Engineer: The site on ribosome-binding factor A mixes greasy patches with charged side chains and exposed backbone. How does a small helical binder cover the former while satisfying the latter?

The target is: MSTFRPQRVASLIKEEVSDIISKVLEHETVGFWTVTDVKVSPDLRYAKIYISIYGDRVTQQNTLRKIDSLKKTIRSRLGSRLRLRFTPEIEFYLDDTLEHVDRINALLKQIENRAKDNSKGDESSGTEDKEG

The starting minibinder is: QSPLEILLFMYYMFKQMGGEKEFKKYYKKSNAPKHYKKAKKDPKARKKIKKFLKDPEFRKFYDIVEALQ

Computed backbone of the complex, before any changes:
């Protein structure tokens, strides 16, 4: 039986879990998420997986709920991929350290201004629909 | 959340991180590849991306993401 220290198990999970989450959610419409941290208990029985999700609170909650609904499948695939004899129970937590919307709008304006400065004429597109 | 908005968020994260190496780590721990593919398939996003590629700073970011595919 190989035994790993909690920090090693956390590193292994951190390296692999995002690909697993992507695959189990392949057919779901979810927000943009990033695994930011993994912490494993000293007895190796529990893993906390922290996820940052872009968007408003509804998008964050819906995305986290969908990931959580698949945690048994994600845990099973972690165990198989990492070949752990005792796969930790996993829990997902929202890491909400960024506020994004005003910053994205400001960045859009900066890009548009620089693109126009590098462009000589008006190569404007014809028609713009909603969302665009 | 539009595909373009998410691409712009990735660009924002690229600018906030201390370099290309840190952005690549971030990109690999996310579902960014799926959202990037959506942006490339979305006609409205593609049209805006063409215009944004005239900006050298955005072009740098875009080339890095293309290399990660």
């Amino acid at each position: 039986m190989s035994t790993f220290r909690p920090q090693r198990v956390a590193s292994l999970i951190k390296e692999e879990v995002s690909d697993i989450i992507s695959k189990v959610l392949e057919h779901e419409t979810v927000g943009f998420w990033t695994v930011t941290d993994v912490k494993v208990s000293p007895d190796l029985r529990y893993a906390k997986i922290y996820i940052s999700i872009y968007g408003d609170r509804v998008t964050q909650q819906n995305t986290l709920r969908k990931i959580d609904s698949l945690k048994k499948t994600i845990r099973s695939r972690l165990g198989s991929r990492l070949r752990l004899r005792f796969t930790p129970e996993i829990e997902f937590y929202l890491d909400d350290t960024l506020e994004h919307v005003d910053r994205i709008n400001a960045l859009l304006k900066q890009i548009e201004n620089r693109a126009k400065d590098n462009s000589k004429g008006d190569e404007s597109s014809g028609t713009e629909d909603k969302e665009g | 959340q539009s595909p373009l908005e998410i691409l712009l968020f990735m660009y924002y994260m690229f600018k906030q991180m201390g370099g290309e190496k840190e952005f690549k780590k971030y990109y690999k721990k996310s579902n960014a590849p799926k959202h990037y593919k959506k942006a490339k398939k979305d006609p409205k996003a593609r049209k805006k991306i063409k215009k944004f590629l005239k900006d050298p700073e955005f072009r740098k970011f875009y080339d890095i993401v293309e290399a990660l595919q």

Analyst: Structures and binding effects alike are computed, not measured. Each variant carries a substitution in the binder and is compared with the reference, the best design so far.

Engineer: Take Tyr26Leu. Tyr26, in the second helix, lies against target Phe32 and Thr34 and hydrogen-bonds to the threonine.

Analyst: It is predicted to be deleterious. Leucine still touches Thr34 but loses the hydrogen bond and Phe32, probably because it lacks the ring's reach.

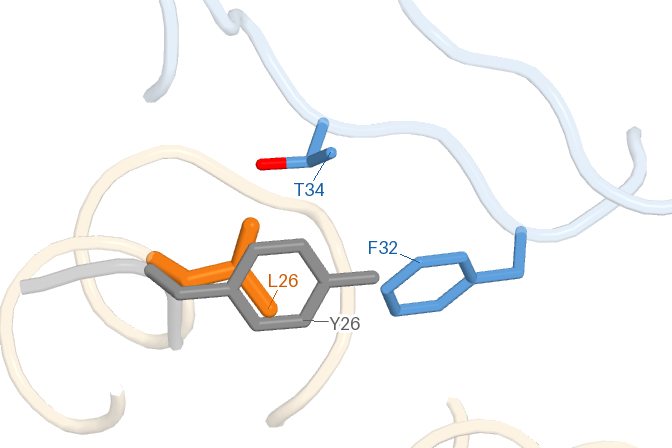
Tyr26Leu beside target Phe32 and Thr34, with the old side chain gray, the new one orange and target residues blue. These views use one predicted model apiece and draw its polar contacts as dashes; the text counts only contacts that most of the models share.

Engineer: Asn31 starts the third helix, touching target Phe32 and Trp33 and hydrogen-bonding to the backbone of Gly31 and Trp33. What about Asn31Arg?

Analyst: It ranks far worse, and no reliable binding mode emerges. A short amide suits backbone pairing, which a long, charged arginine presumably cannot reproduce here.

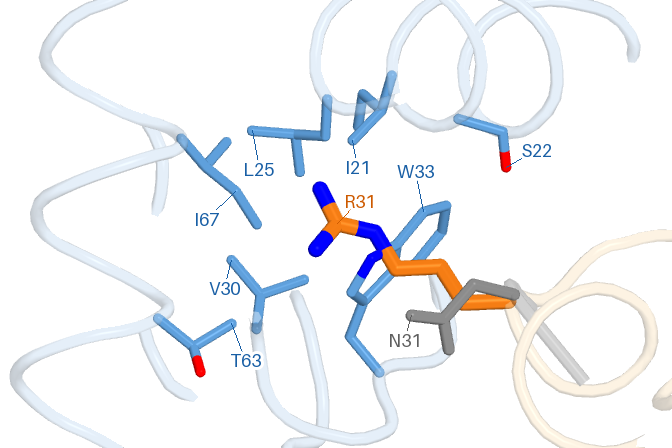
Asn31Arg laid onto the earlier pose, near target Ser22, Val30 and Trp33.

Engineer: And Met13Val, in the first helix? Met13 has no lasting contact with the target.

Analyst: The predicted effect is negative. Valine makes no steady contact either, and binder Tyr12 loses its hydrogen bond to target Arg103. The cause may be indirect, since beta-branched residues suit helices poorly.

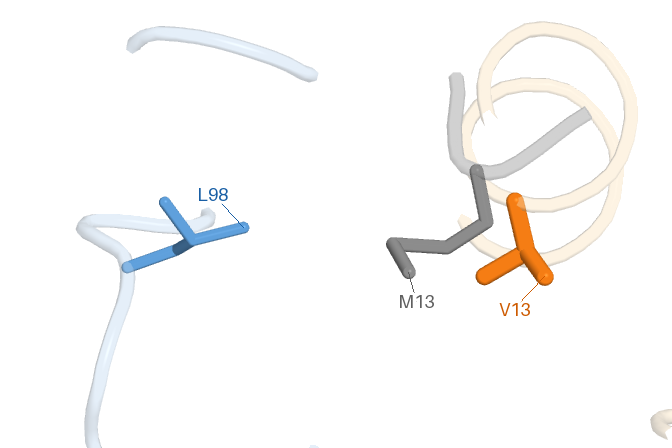
Met13Val with target Leu98.

Engineer: Lys29, ending the second helix, rests against target Lys14 despite their shared charge and pairs backbone to backbone with target Val35. How does Lys29Arg fare?

Analyst: It scores above the reference and replaces it. Arginine has the same partners, while binder Phe52 loses touch with target Glu112, so the contacts don't explain the gain.

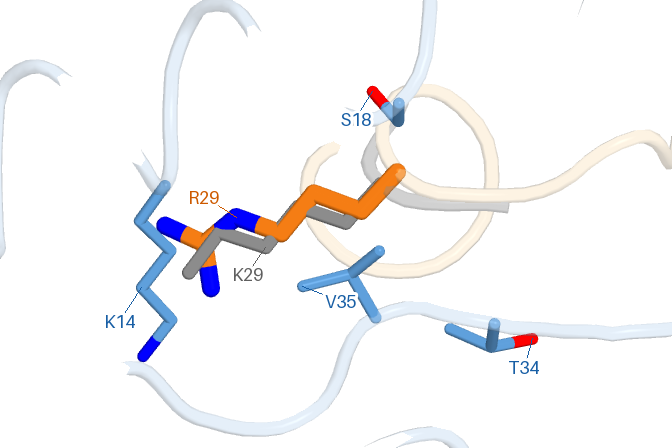
Lys29Arg with target Lys14, Ser18, Thr34 and Val35.

Engineer: With Arg29 in place, what does Tyr26Leu do? The tyrosine still touches target Phe32 and bonds to Thr34.

Analyst: Again it ranks worse. Leucine touches Thr34 and has a backbone hydrogen bond with it, but misses Phe32. Both leucine variants lose that aromatic contact, which suggests the ring matters.

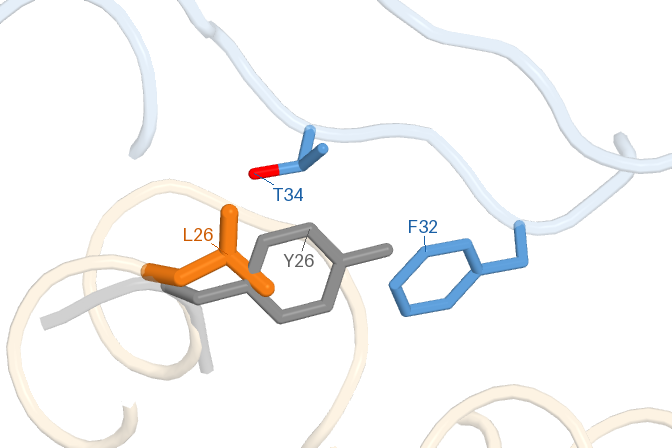
Tyr26Leu in the Arg29 background, with target Phe32 and Thr34.

Engineer: What about Met13Arg, replacing that methionine with no steady partner?

Analyst: This is predicted to be beneficial, so the reference now carries Lys29Arg + Met13Arg. Arginine only grazes target Leu98. Binder Phe52 regains target Glu112, and binder Tyr26 loses its hydrogen bond to target Thr34. That explains little, though a long, helix-friendly chain may suit the position.

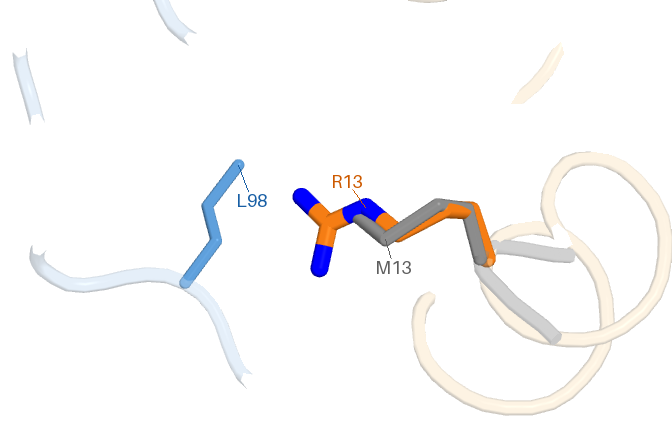
Met13Arg with target Leu98.

Engineer: Phe52, in the fourth helix, covers Leu108, Ile111 and Glu112 on a target helix. Does Phe52Ile change things?

Analyst: It is expected to reduce affinity. Isoleucine keeps Ile111 and Glu112 but loses Leu108, and new contacts elsewhere don't compensate. The broad ring probably spans this hydrophobic patch better.

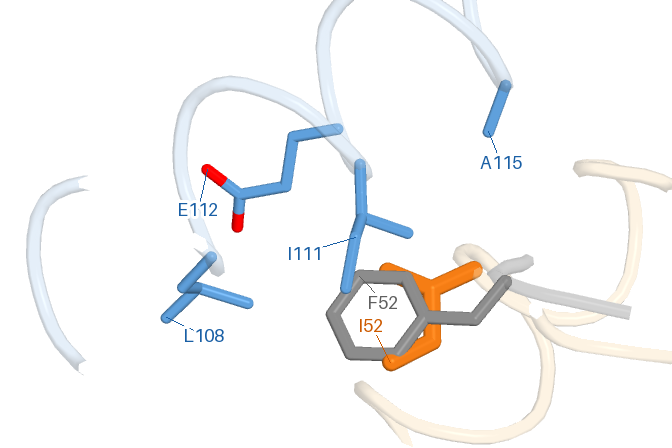
Phe52Ile with target Leu108, Ile111, Glu112 and Ala115.

Engineer: Further along that helix, Lys54 touches target Ser119 and has a backbone hydrogen bond with Asn118. What does Lys54Val do?

Analyst: The prediction is neutral, so lysine stays. Valine simply leans on Asn118, suggesting that the original contacts at this edge contribute little.

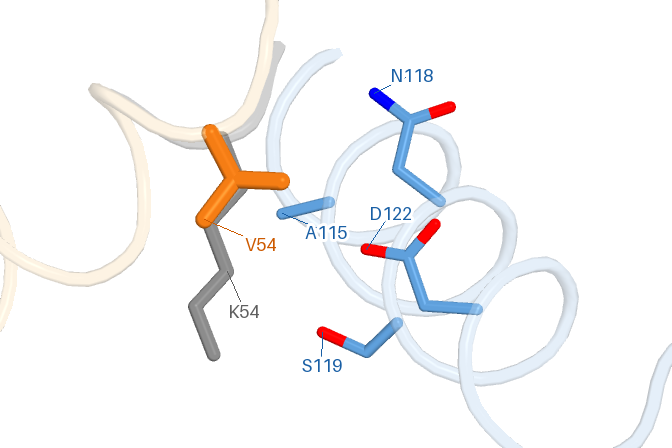
Lys54Val with target Ala115, Asn118, Ser119 and Asp122.

Engineer: Ser30, in the loop between the second and third helices, nestles against target Phe32 and Thr34. And Ser30Glu?

Analyst: The predicted effect is strongly negative, and the binder's placement becomes uncertain. Glutamate likely brings too much bulk and charge into a snug spot.

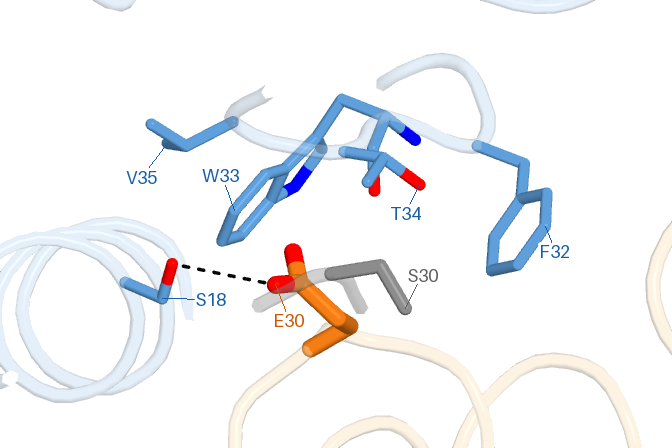
Ser30Glu with target Ser18, Phe32, Trp33, Thr34 and Val35.

Engineer: Consider Ile6Arg. In the reference, Ile6 of the first helix contacts target Phe32 and Tyr54.

Analyst: That scores below the reference. Arginine keeps Phe32 but loses Tyr54, and binder Ser30 also slips off Phe32. A compact hydrocarbon seems to fit these rings better than a flexible cation.

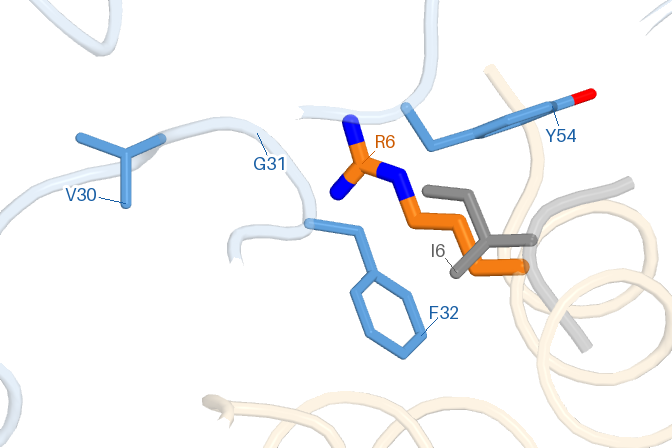
Ile6Arg with target Val30, Gly31, Phe32 and Tyr54.

Engineer: Asp55, in the loop after the fourth helix, touches target Arg114 and Ala115 and forms a salt bridge with the arginine. What happens with Asp55Trp?

Analyst: It ranks about level, and aspartate stays. Tryptophan lies against target Arg114, Ala115 and Asn118, while binder Lys54 loses its bond to Asn118. Wider surface contact may offset the missing salt bridge.

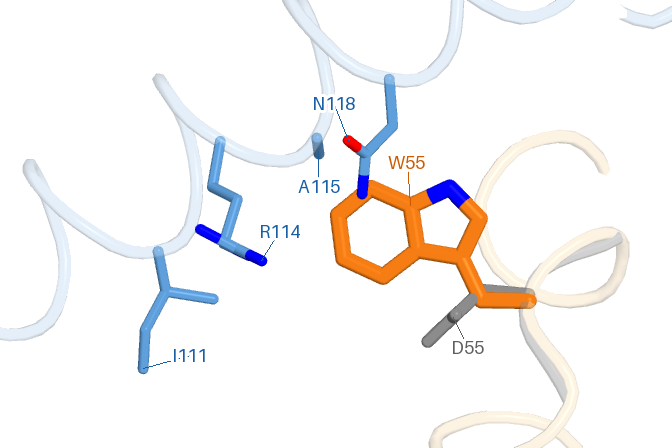
Asp55Trp with target Ile111, Arg114, Ala115 and Asn118, the old binder laid onto the new pose.

Engineer: In the third helix, His35 touches target Phe32 and hydrogen-bonds to the backbone of Val30. How about His35Gln?

Analyst: Glutamine is predicted to be deleterious. It retains Phe32 but not the bond to Val30. The rigid imidazole may be better at holding a donor in position.

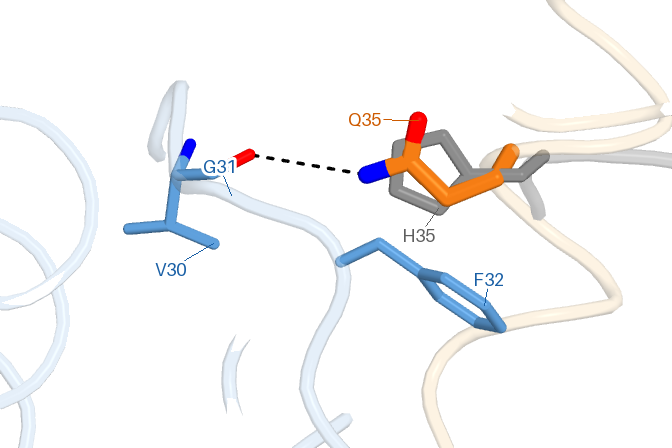
His35Gln with target Val30, Gly31 and Phe32.

Engineer: Lys38, in the same helix, just brushes target Thr29. Does Lys38Thr matter?

Analyst: The predicted effect is negligible, and lysine remains. Threonine has no steady partner, so the original contact was probably marginal.

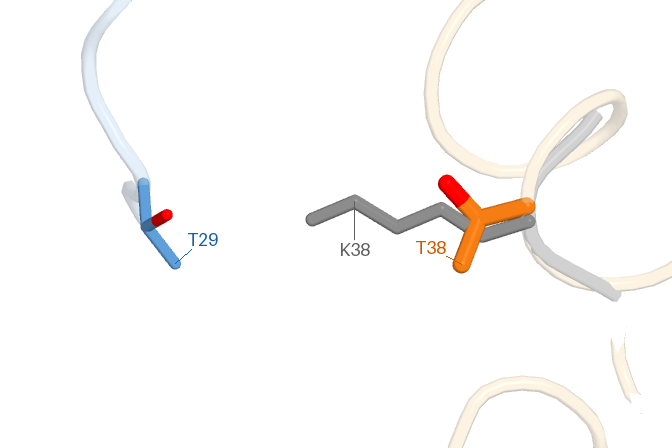
Lys38Thr with target Thr29.

Engineer: Tyr12, in the first helix, now rests on target Arg103 and Ile104. What about Tyr12His?

Analyst: It scores about the same as the reference. Histidine touches both residues, so a smaller ring appears sufficient.

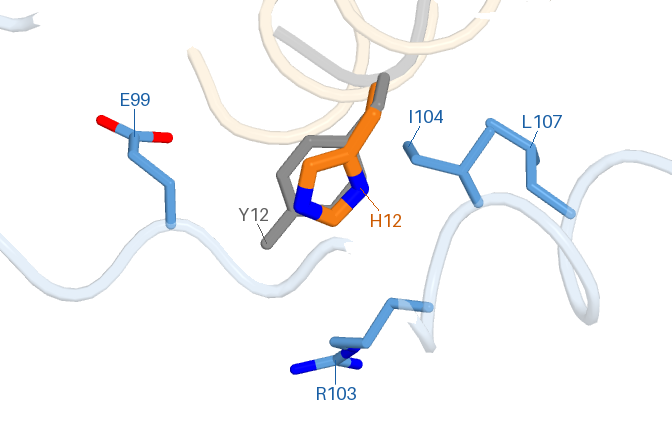
Tyr12His with target Glu99, Arg103, Ile104 and Leu107.

Engineer: And Tyr12Phe, which removes the hydroxyl from the ring touching those same residues?

Analyst: Also neutral in the predictions, so tyrosine stays. Phenylalanine keeps both contacts, implying that the hydroxyl adds little.

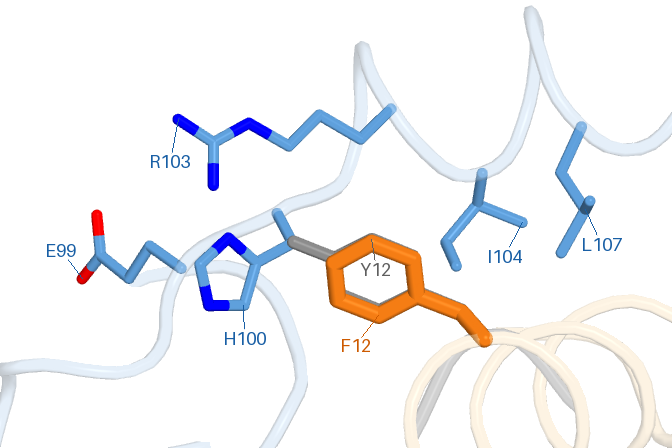
Tyr12Phe with target Glu99, His100, Arg103, Ile104 and Leu107.

Engineer: Its neighbour Tyr11 lies across target Leu107 and Ile111 and hydrogen-bonds to Arg114. How does Tyr11Lys compare?

Analyst: It ranks roughly even and isn't carried forward. Lysine loses those contacts and puts a positive charge near Arg114. Binder Lys15 is no longer close to that arginine, and binder Tyr12 gains target His100. These shifts might compensate, but the tolerance is largely unexplained.

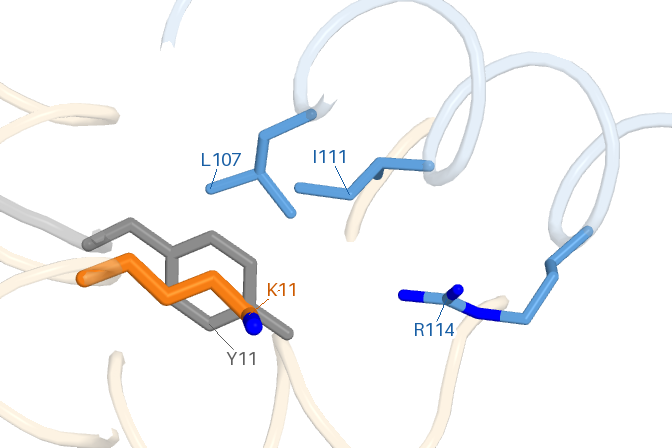
Tyr11Lys with target Leu107, Ile111 and Arg114.

Engineer: What of Asn31Glu? The asparagine still bonds to the backbone of target Gly31 and Trp33.

Analyst: It scores far below the reference, with no dependable bound arrangement. Both charges fare badly here, which points to the need for asparagine's length and its ability to both donate and accept hydrogen bonds.

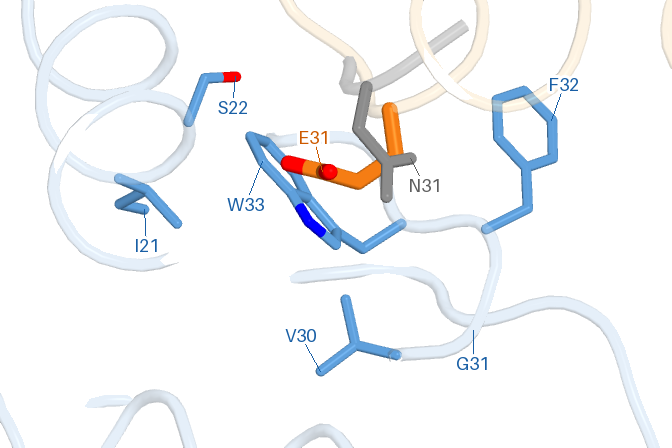
Asn31Glu laid onto the earlier pose, near target Gly31, Phe32 and Trp33.

Engineer: And Arg13His, where the arginine only skims target Leu98?

Analyst: It is expected to reduce affinity sharply. Histidine has no lasting target contact, but so slight a loss hardly explains the drop. Like valine, it is shorter and less helix-friendly than methionine or arginine, so the binder's own structure may be involved.

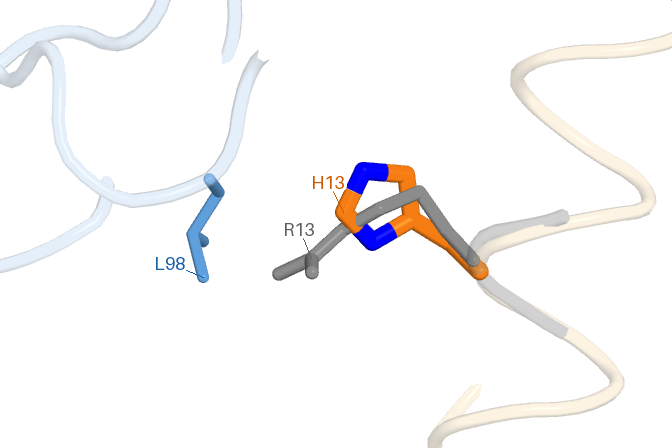
Arg13His with target Leu98.

Engineer: Which design comes out best overall?

Analyst: Lys29Arg + Met13Arg, which ranks far better than the start and has a confidently predicted interface.

Its sequence is: QSPLEILLFMYYRFKQMGGEKEFKKYYKRSNAPKHYKKAKKDPKARKKIKKFLKDPEFRKFYDIVEALQ

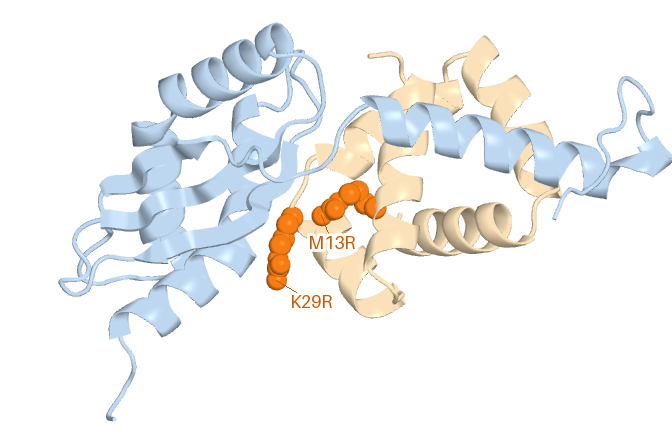
The final complex, with the target pale blue, the binder pale orange and the side chains of Lys29Arg + Met13Arg as orange spheres.

Engineer: So what does this target want from a binder?

Analyst: The predictions favor a close fit around target Phe32 and the adjoining backbone. On the binder, that means a small Ser30, an amide at Asn31 and a hydrogen-bonding ring at His35, with aromatic Tyr26 and hydrophobic Ile6 alongside. Binder Phe9 and Met10 also touch Phe32 but are untested. On the target's Leu108 and Ile111 patch, the broad ring of binder Phe52 is preferred.

Arginine is favored at binder positions 13 and 29, for reasons the contacts leave open. Positions 11, 38, 54 and 55 tolerate the substitutions tried, and position 12 accepts other rings. The predictions argue against long, charged side chains at 6, 30 and 31, aliphatic replacements for the rings at 26 and 52, glutamine at 35, and valine or histidine at 13.